Mutating a nanobody against a RelE/ParE family toxin

The target was a type II toxin-antitoxin system RelE/ParE family toxin from Gammaproteobacteria: MEIKWLRKAIANIEAEFRYIAEEHPQAAERFINEVWRLTQLLKEQPAMGQEGRVPETRELILHNYPYIIPYRVRNNTIQVLRVFHSHRRTPTKW

The starting binder was a nanobody, numbered here sequentially along its chain: DVQLQESGGGLVQAGGSLRLSCAASGSNVVLLYMGWWRQAPGKEREFVARITSSGSTYLADSVKGRFTISIDSAENTLALQMNRLKPEDTAVYYCFARFVEQYWGQGTQVTVSS

Predicted starting complex, target first:
């Protein structure tokens, strides 16, 4: 099963990586490695995330970082919708 | 998928210069950074330089002041300018690109003779 990163999810990752890397380059690297690791697991187990707050979505929780990855499965593809910090206001719509 | 192709390697005498290029093609994801790693025979692959999407550069201490990393906007390619080359710079140089996934080129040989 394939991973597709939606435009807002790509922008989220770029912004979070840049933000962390400004003062903590190695922590930024560890963050992106964890995202990579979890998305590889998701390819094997698309339902591993918890039921999402938005209908027809699921959410993957990063253990070592306060981040949430909402996603959905459409057309045999895992669509990553966002990557956001768990303490931020969430949008009412993805 | 992102595909990376290096060029510009070769044989040069110590004190000389080379310019490596890396062309990226494929997927429509935005890369977080691109860079160069190198591997000398019998050694582990080591970091050389990287450039982020915002244009910030980071170079290994062993190459600071001698190497410059850049994006060639006219060619849309990553470049590594290598000046005042030393025999210790002899290695296979790999282009590397990162989004969430890691992408590696096939490598290009740089040989610096004394």
């Amino acid at each position: 099963m394939e991973i597709k990163w939606l435009r807002k999810a790509i922008a989220n990752i770029e912004a979070e990586f840049r933000y962390i890397a400004e003062e903590h380059p190695q922590a930024a690297e560890r963050f992106i490695n964890e995202v990579w690791r979890l998305t590889q697991l998701l390819k094997e187990q698309p339902a591993m995330g918890q039921e999402g707050r938005v209908p027809e979505t699921r959410e993957l929780i990063l253990h070592n970082y306060p981040y949430i990855i909402p996603y959905r499965v459409r057309n045999n593809t895992i669509q990553v919708l966002r990557v956001f910090h768990s303490h931020r206001r969430t949008p009412t719509k993805w | 998928d992102v595909q990376l192709q290096e060029s510009g390697g070769g044989l040069v005498q110590a004190g000389g210069s080379l310019r490596l290029s890396c062309a990226a093609s494929g997927s429509n994801v935005v890369l977080l950074y691109m860079g160069w790693w190198r591997q000398a025979p019998g050694k582990e692959r080591e970091f050389v330089a990287r450039i982020t999407s915002s244009g910030s550069t980071y170079l290994a201490d062993s190459v600071k002041g001698r190497f410059t990393i850049s994006i060639d906007s006219a060619e849309n390619t990553l470049a590594l300018q290598m000046n005042r080359l030393k025999p210790e710079d002899t290695a296979v140089y790999y282009c590397f690109a990162r989004f969430v996934e890691q992408y590696w080129g096939q490598g290009t040989q740089v040989t610096v003779s004394s």

All structures and binding outcomes below were predicted by a model, and none was measured in an experiment.

The first mutant carried F99L in the binder's CDR3, where phenylalanine lay against the target's W5, I10 and I13. Given this mutation, the model expected greatly diminished binding, and the starting design remained the running best. The mutant could not be placed reliably on the target. In this pose, leucine may have been too small to fill the ring's place on that hydrophobic patch.

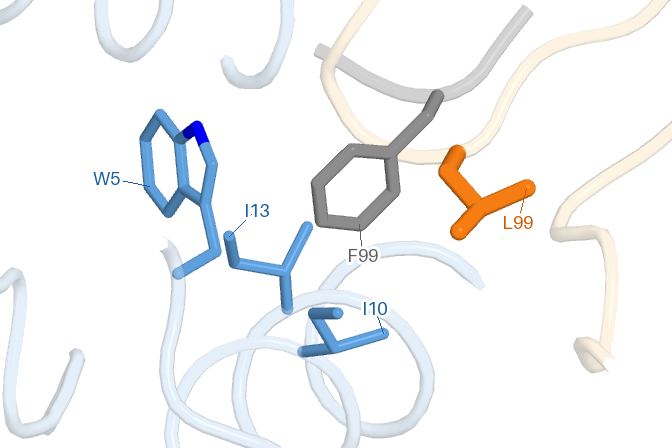
F99L beside target W5, I10 and I13, with the old side chain in gray, the new one in orange and target residues in blue. In every panel, a dashed line is a polar contact in that particular model; some don't hold up in repeat predictions, and the text doesn't count them.

Next came Q102E, at a CDR3 glutamine with no consistent target contact. The predicted hold became tighter, and this mutant became the running best. E102 lay against the target's W36, and the whole pose shifted. In CDR1, V30 moved from target I10 to F17, L32 traded target E14 for E29, and Y33 left target F17 and formed a hydrogen bond to N33. Since tryptophan offers glutamate no countercharge, the gain may have owed as much to the new seating as to the new contact.

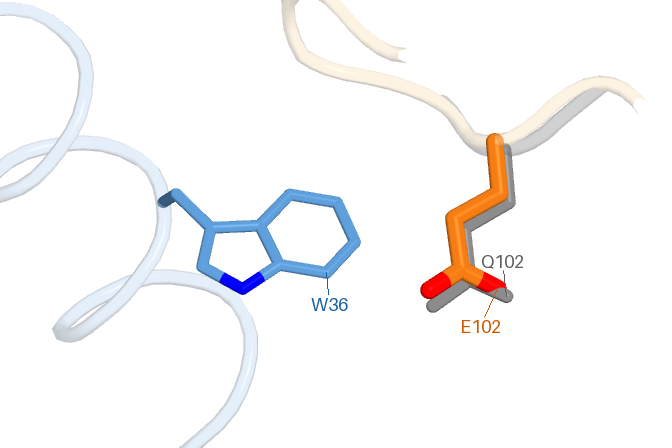
Q102E with target W36, the old binder laid onto the new pose.

The next mutant combined V30T, L32V, S53A and F99D. Binder V30 had touched target E14 and F17, and L32 had touched F17, E29 and I32. In CDR2, S53 had hydrogen-bonded to target E29, while F99 now sat against target I13, E14, F17 and I32. Predicted binding showed a large loss relative to the running best, with no dependable pose. Aspartate among hydrophobic residues and beside a glutamate was a plausible cause, but the four mutations could not be separated.

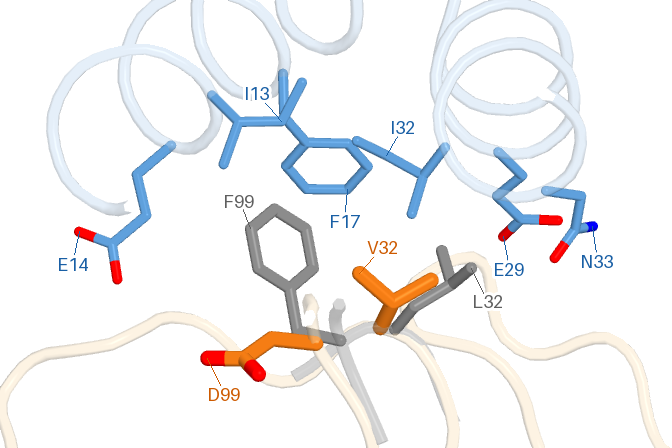
F99D and L32V near target I13, E14, F17, E29 and I32, the mutant laid onto the earlier design's pose.

L32K and S53R were tried together, replacing the leucine that met target F17, E29 and I32 and the serine bonded to E29. This mutant was predicted to be far less able to bind, and the model settled on no clear complex. Positive charges might seem to suit the target's E29, but lysine may have been costly to bury against F17 and I32, or arginine too long for the serine's space.

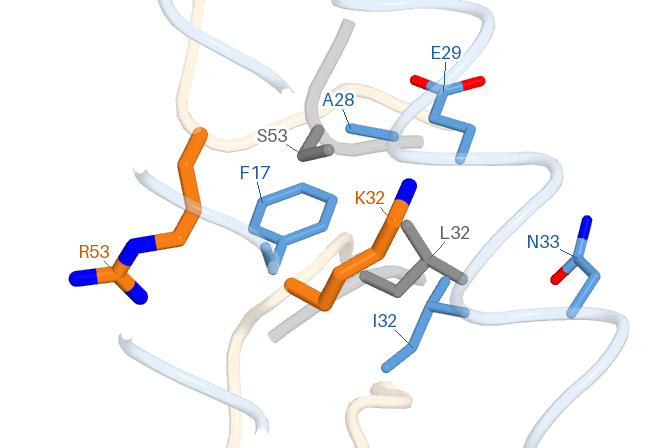
L32K and S53R near target F17, E29, I32 and N33.

S56R changed a CDR2 serine that had no stable contact with the target. With it, the binder was expected to bind about as well as before, so the running best was unchanged. R56 formed a salt bridge with target E29 and V30 gained a backbone hydrogen bond to target E14, while Y33 lost its packing against target N33. Salt bridges near solvent often add little, because both charges are already well stabilized by water, and that may have applied here.

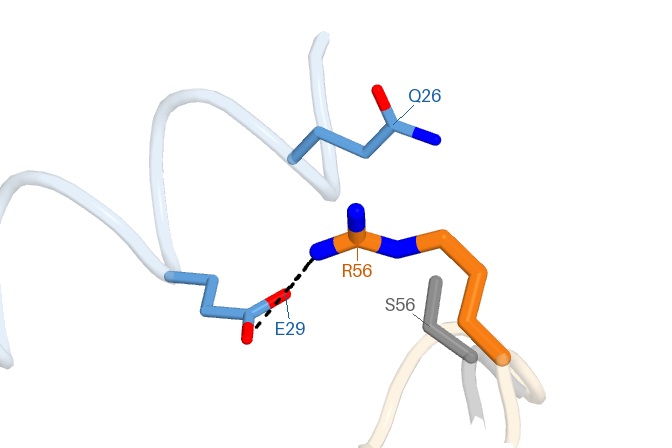
S56R with target Q26 and E29.

Another mutant carried L32D, Y33E, F99Y and V100L. Binder L32 and F99 had shared the target's F17 and I32, Y33 had bonded to target N33, and V100 had rested on target W5 and I13. The model expected sharply diminished binding and gave no trustworthy pose. Two new acids near the target's E29 may have been repelled, although the bulkier CDR3 residues could also have contributed.

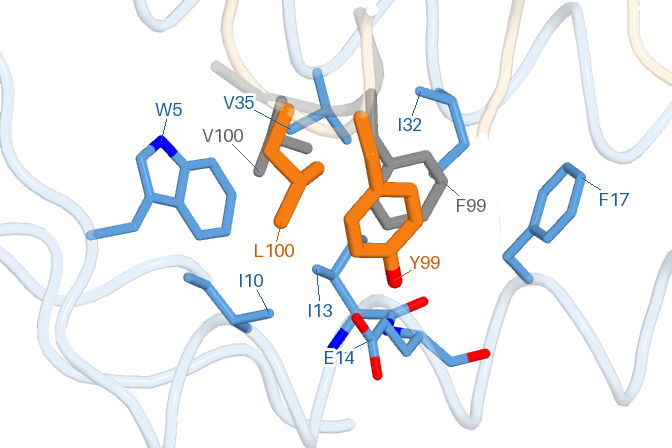
V100L and F99Y near target W5, I13, E14, F17 and I32, the mutant laid onto the earlier design's pose.

N28S was then paired with F99L. Binder N28, in CDR1, had only grazed target E14, and F99 had contacted target I13, E14, F17 and I32. The predicted effect was a tighter hold, making this the running best. S28 hydrogen-bonded to target E14, and L99 kept E14, F17 and I32 while giving up I13. Binder Y33 lost its contacts with target N33. F99L had been very damaging in the starting design, so context evidently mattered: leucine may have suited the shifted pose, or the serine's bond may have compensated for it.

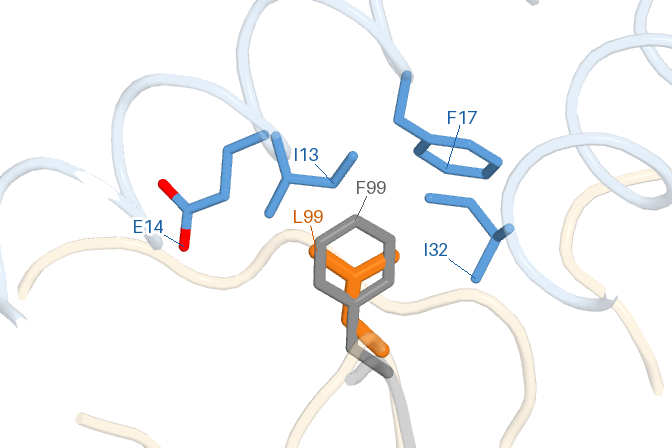
F99L with target I13, E14, F17 and I32.

The following mutant carried S28T, L32D, T52A and S54I. Binder S28 had bonded to target E14, L32 had lain against target F17, E29 and I32, and both T52 and S54 in CDR2 had hydrogen-bonded to target E29. Predicted binding fell far below the running best, and no reliable pose emerged. Removing two hydroxyl partners of E29 while placing an acid nearby probably left that glutamate poorly accommodated, though no mutation was tested alone.

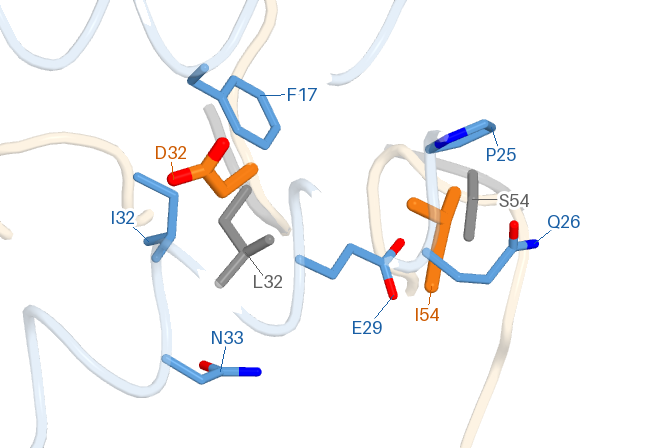
L32D and S54I near target F17, P25, Q26, E29 and I32, the mutant laid onto the earlier design's pose.

L31D altered a CDR1 leucine that just brushed the target's F17. The model judged this mutant much less able to bind and could not position it with confidence. So light a contact did not explain so large a loss. The leucine may have supported the loop's shape, or a charge may have been unwelcome beside the aromatic ring.

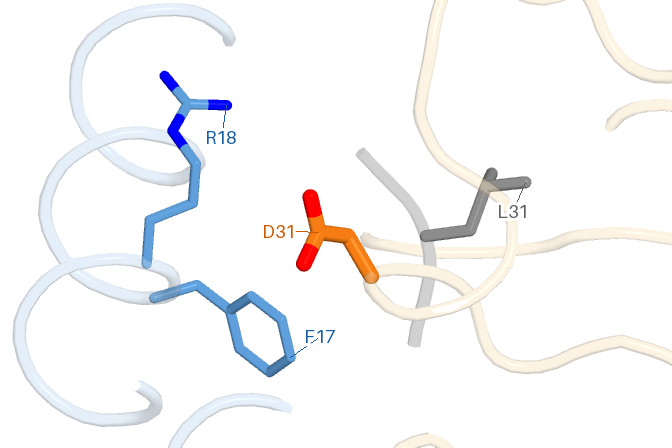
L31D with target F17 and R18.

S28E, L31F, T52P and R98W came as a set. Binder S28 and T52 had bonded to target E14 and E29 respectively, L31 had skimmed target F17, and R98 in CDR3 had bonded to target N33 and lain against W36. With these mutations the binder was predicted to bind far worse, and its placement was uncertain. Any of several things could have been responsible, including a glutamate facing E14, a proline unable to donate the bond to E29, or the loss of the arginine.

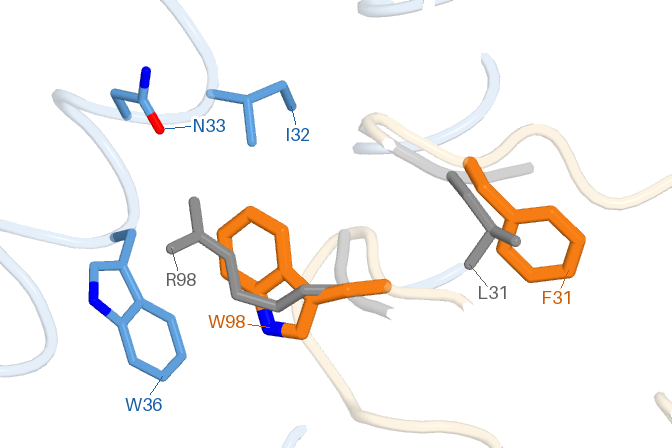
R98W and L31F, with target I32, N33 and W36.

T52R and R98K followed, replacing the threonine bonded to target E29 and the arginine that met target N33 and W36. The model expected severely diminished binding and found no convincing complex. Lysine preserves arginine's charge but lacks its flat guanidinium group, which can lie well against a tryptophan, and arginine at 52 may have been too bulky. Either would suggest that shape mattered more here than charge.

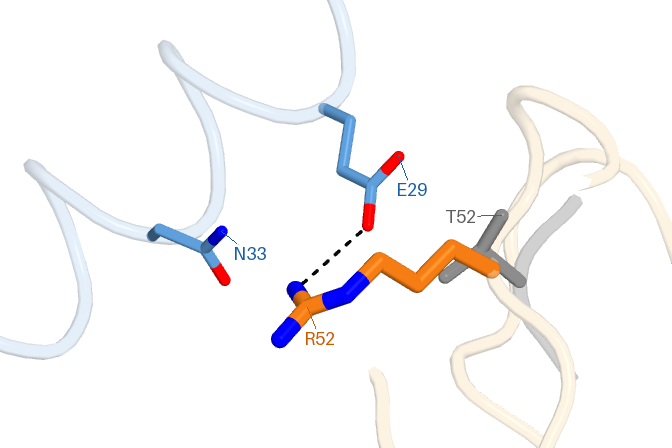
T52R with target E29 and N33.

The next pair was V30Y and L32M. Binder V30 had by now been nestled against target E14, F17 and R18, and L32 against target F17, E29 and I32. The predicted hold was looser than that of the running best. Y30 reached only target R18, and M32 made no lasting contact. Neither residue touched F17 any longer, suggesting that the longer side chains had unseated CDR1 from that helix.

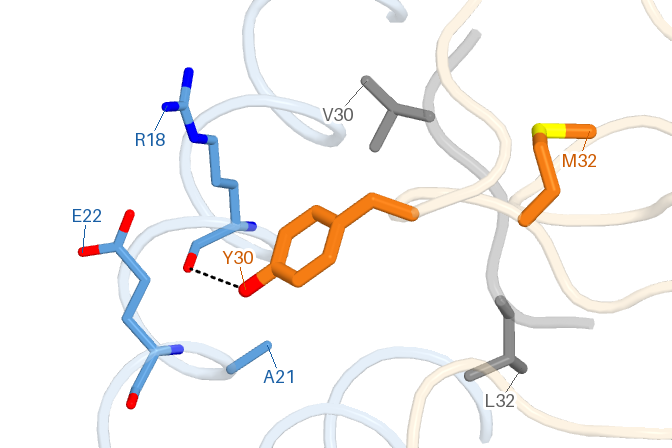
V30Y and L32M with target R18, A21 and E22, the old binder laid onto the new pose.

V30L was combined with E101M, changing the valine beside target E14, F17 and R18 and a CDR3 glutamate that rested on target W5. The predicted result was a loss relative to the running best. M101 still touched W5, but L30 kept only a glancing contact with target F17, and S28 lost its bond to target E14. The lost contacts were in CDR1, hinting that leucine fitted less well than the compact valine.

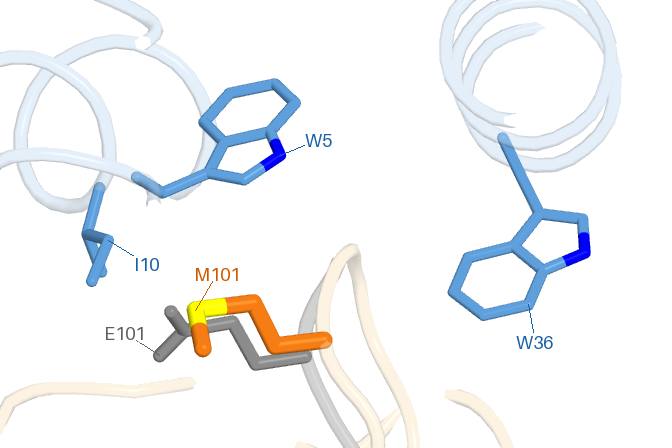
E101M with target W5, I10 and W36.

L99V shortened the binder residue lying against target E14, F17 and I32. This mutant was expected to be far less able to bind, and it had no well-defined pose. Valine is hydrophobic too, but it branches closer to the backbone and probably could not reach across this surface as leucine and phenylalanine had.

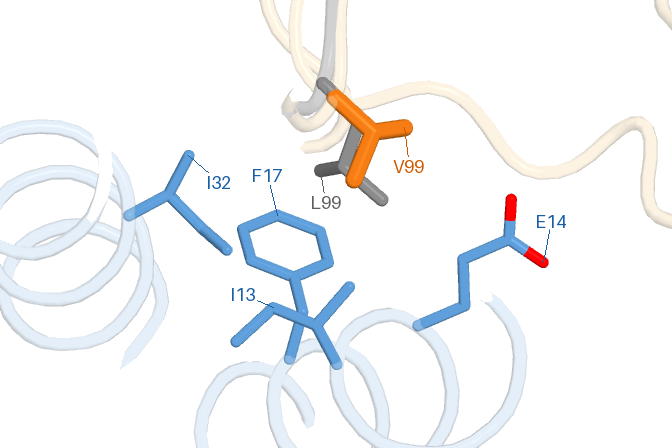
L99V with target I13, E14, F17 and I32.

A further mutant carried L32N, Y33I, S56R and E101I. Binder L32 had touched target F17, E29 and I32, and E101 had touched target W5, while Y33 and S56 had no regular contacts. With these mutations the binder was predicted to bind better, and it became the running best. N32 retained target F17 and I32 and added a hydrogen bond to target N33, and I101 covered both target W5 and I10. Binder I33 made no steady contact, and R56 only grazed target E29. Elsewhere, S54 gained target P25 and Q26 but lost its backbone bond to E29, V100 gained target I32, and R98 lost its bond to target N33. A neutral amide at 32 and a hydrophobic residue at 101 plausibly matched their surroundings, although neither was tested alone.

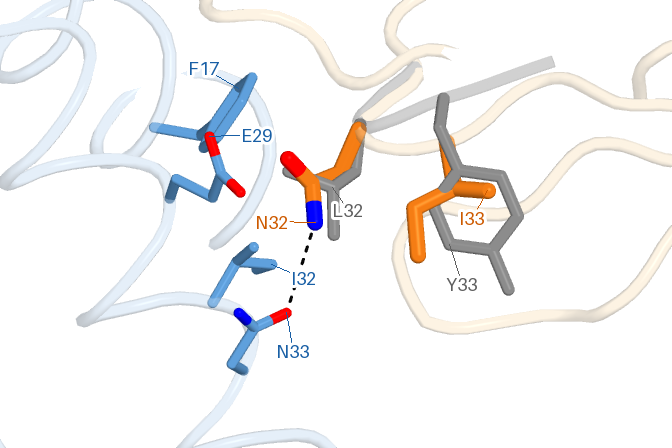
L32N and Y33I with target F17, E29, I32 and N33.

V30G, N32L, L99F and I101E were then introduced together. Binder V30 had contacted target E14, F17 and R18; N32 had met target F17, I32 and N33; L99 had met target E14, F17 and I32; and I101 had covered target W5 and I10. The model expected diminished binding. Neither G30 nor L32 held a contact, and S54 left target P25 and Q26. F99 added target I13, while E101 lost target I10 but still touched W5 and bonded to its backbone. Binder L31 moved against target E14 and F17, and S28 gained a backbone bond to E14. These additions apparently did not repay the lost packing.

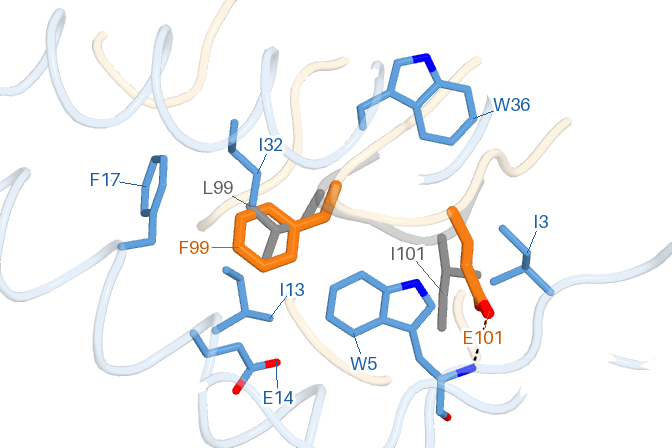
L99F and I101E with target W5, I13, E14, F17 and I32.

R98A trimmed the binder arginine that lay against target W36. The predicted hold became much looser. A98 had no steady contact, and although L99 gained target I13, E102 lost target W36, V100 lost target I32, and N32 lost its bond to target N33. The arginine therefore seemed to brace neighbouring contacts as well as making its own.

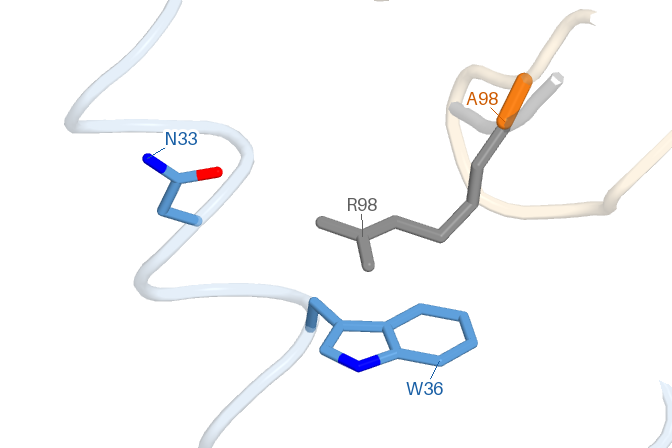
R98A with target N33 and W36.

The best design overall carried N28S, L32N, Y33I, S56R, F99L, E101I and Q102E. It was predicted to bind far better than the starting design, with a confidently modelled interface: DVQLQESGGGLVQAGGSLRLSCAASGSSVVLNIMGWWRQAPGKEREFVARITSSGRTYLADSVKGRFTISIDSAENTLALQMNRLKPEDTAVYYCFARLVIEYWGQGTQVTVSS

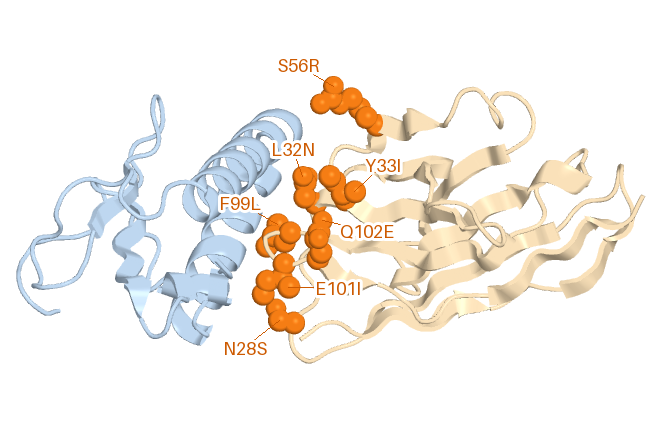
The final complex, with the target in pale blue, the binder in pale orange and side chains that differ from the start as orange spheres.

For this target, the predictions favored hydrophobic CDR3 residues across the target's W5, I10, I13, F17 and I32: leucine or phenylalanine at binder position 99, depending on context, valine at 100 and isoleucine at 101. Binder R98 and E102 covered the target's W36. In CDR1, they favored a compact valine at 30 against target F17, leucine at 31, serine at 28 to bond with target E14, and asparagine at 32 to bond with target N33. In CDR2, they favored small hydroxyl-bearing residues at 52 to 54, with T52 and S54 bonding to target E29.

The clearest things to avoid, each from a single mutation, were alanine at binder position 98, valine at 99 and aspartate at 31. Charges at 32, long side chains at 52 or 53, and replacements for V30 also accompanied predicted losses, though always alongside other mutations.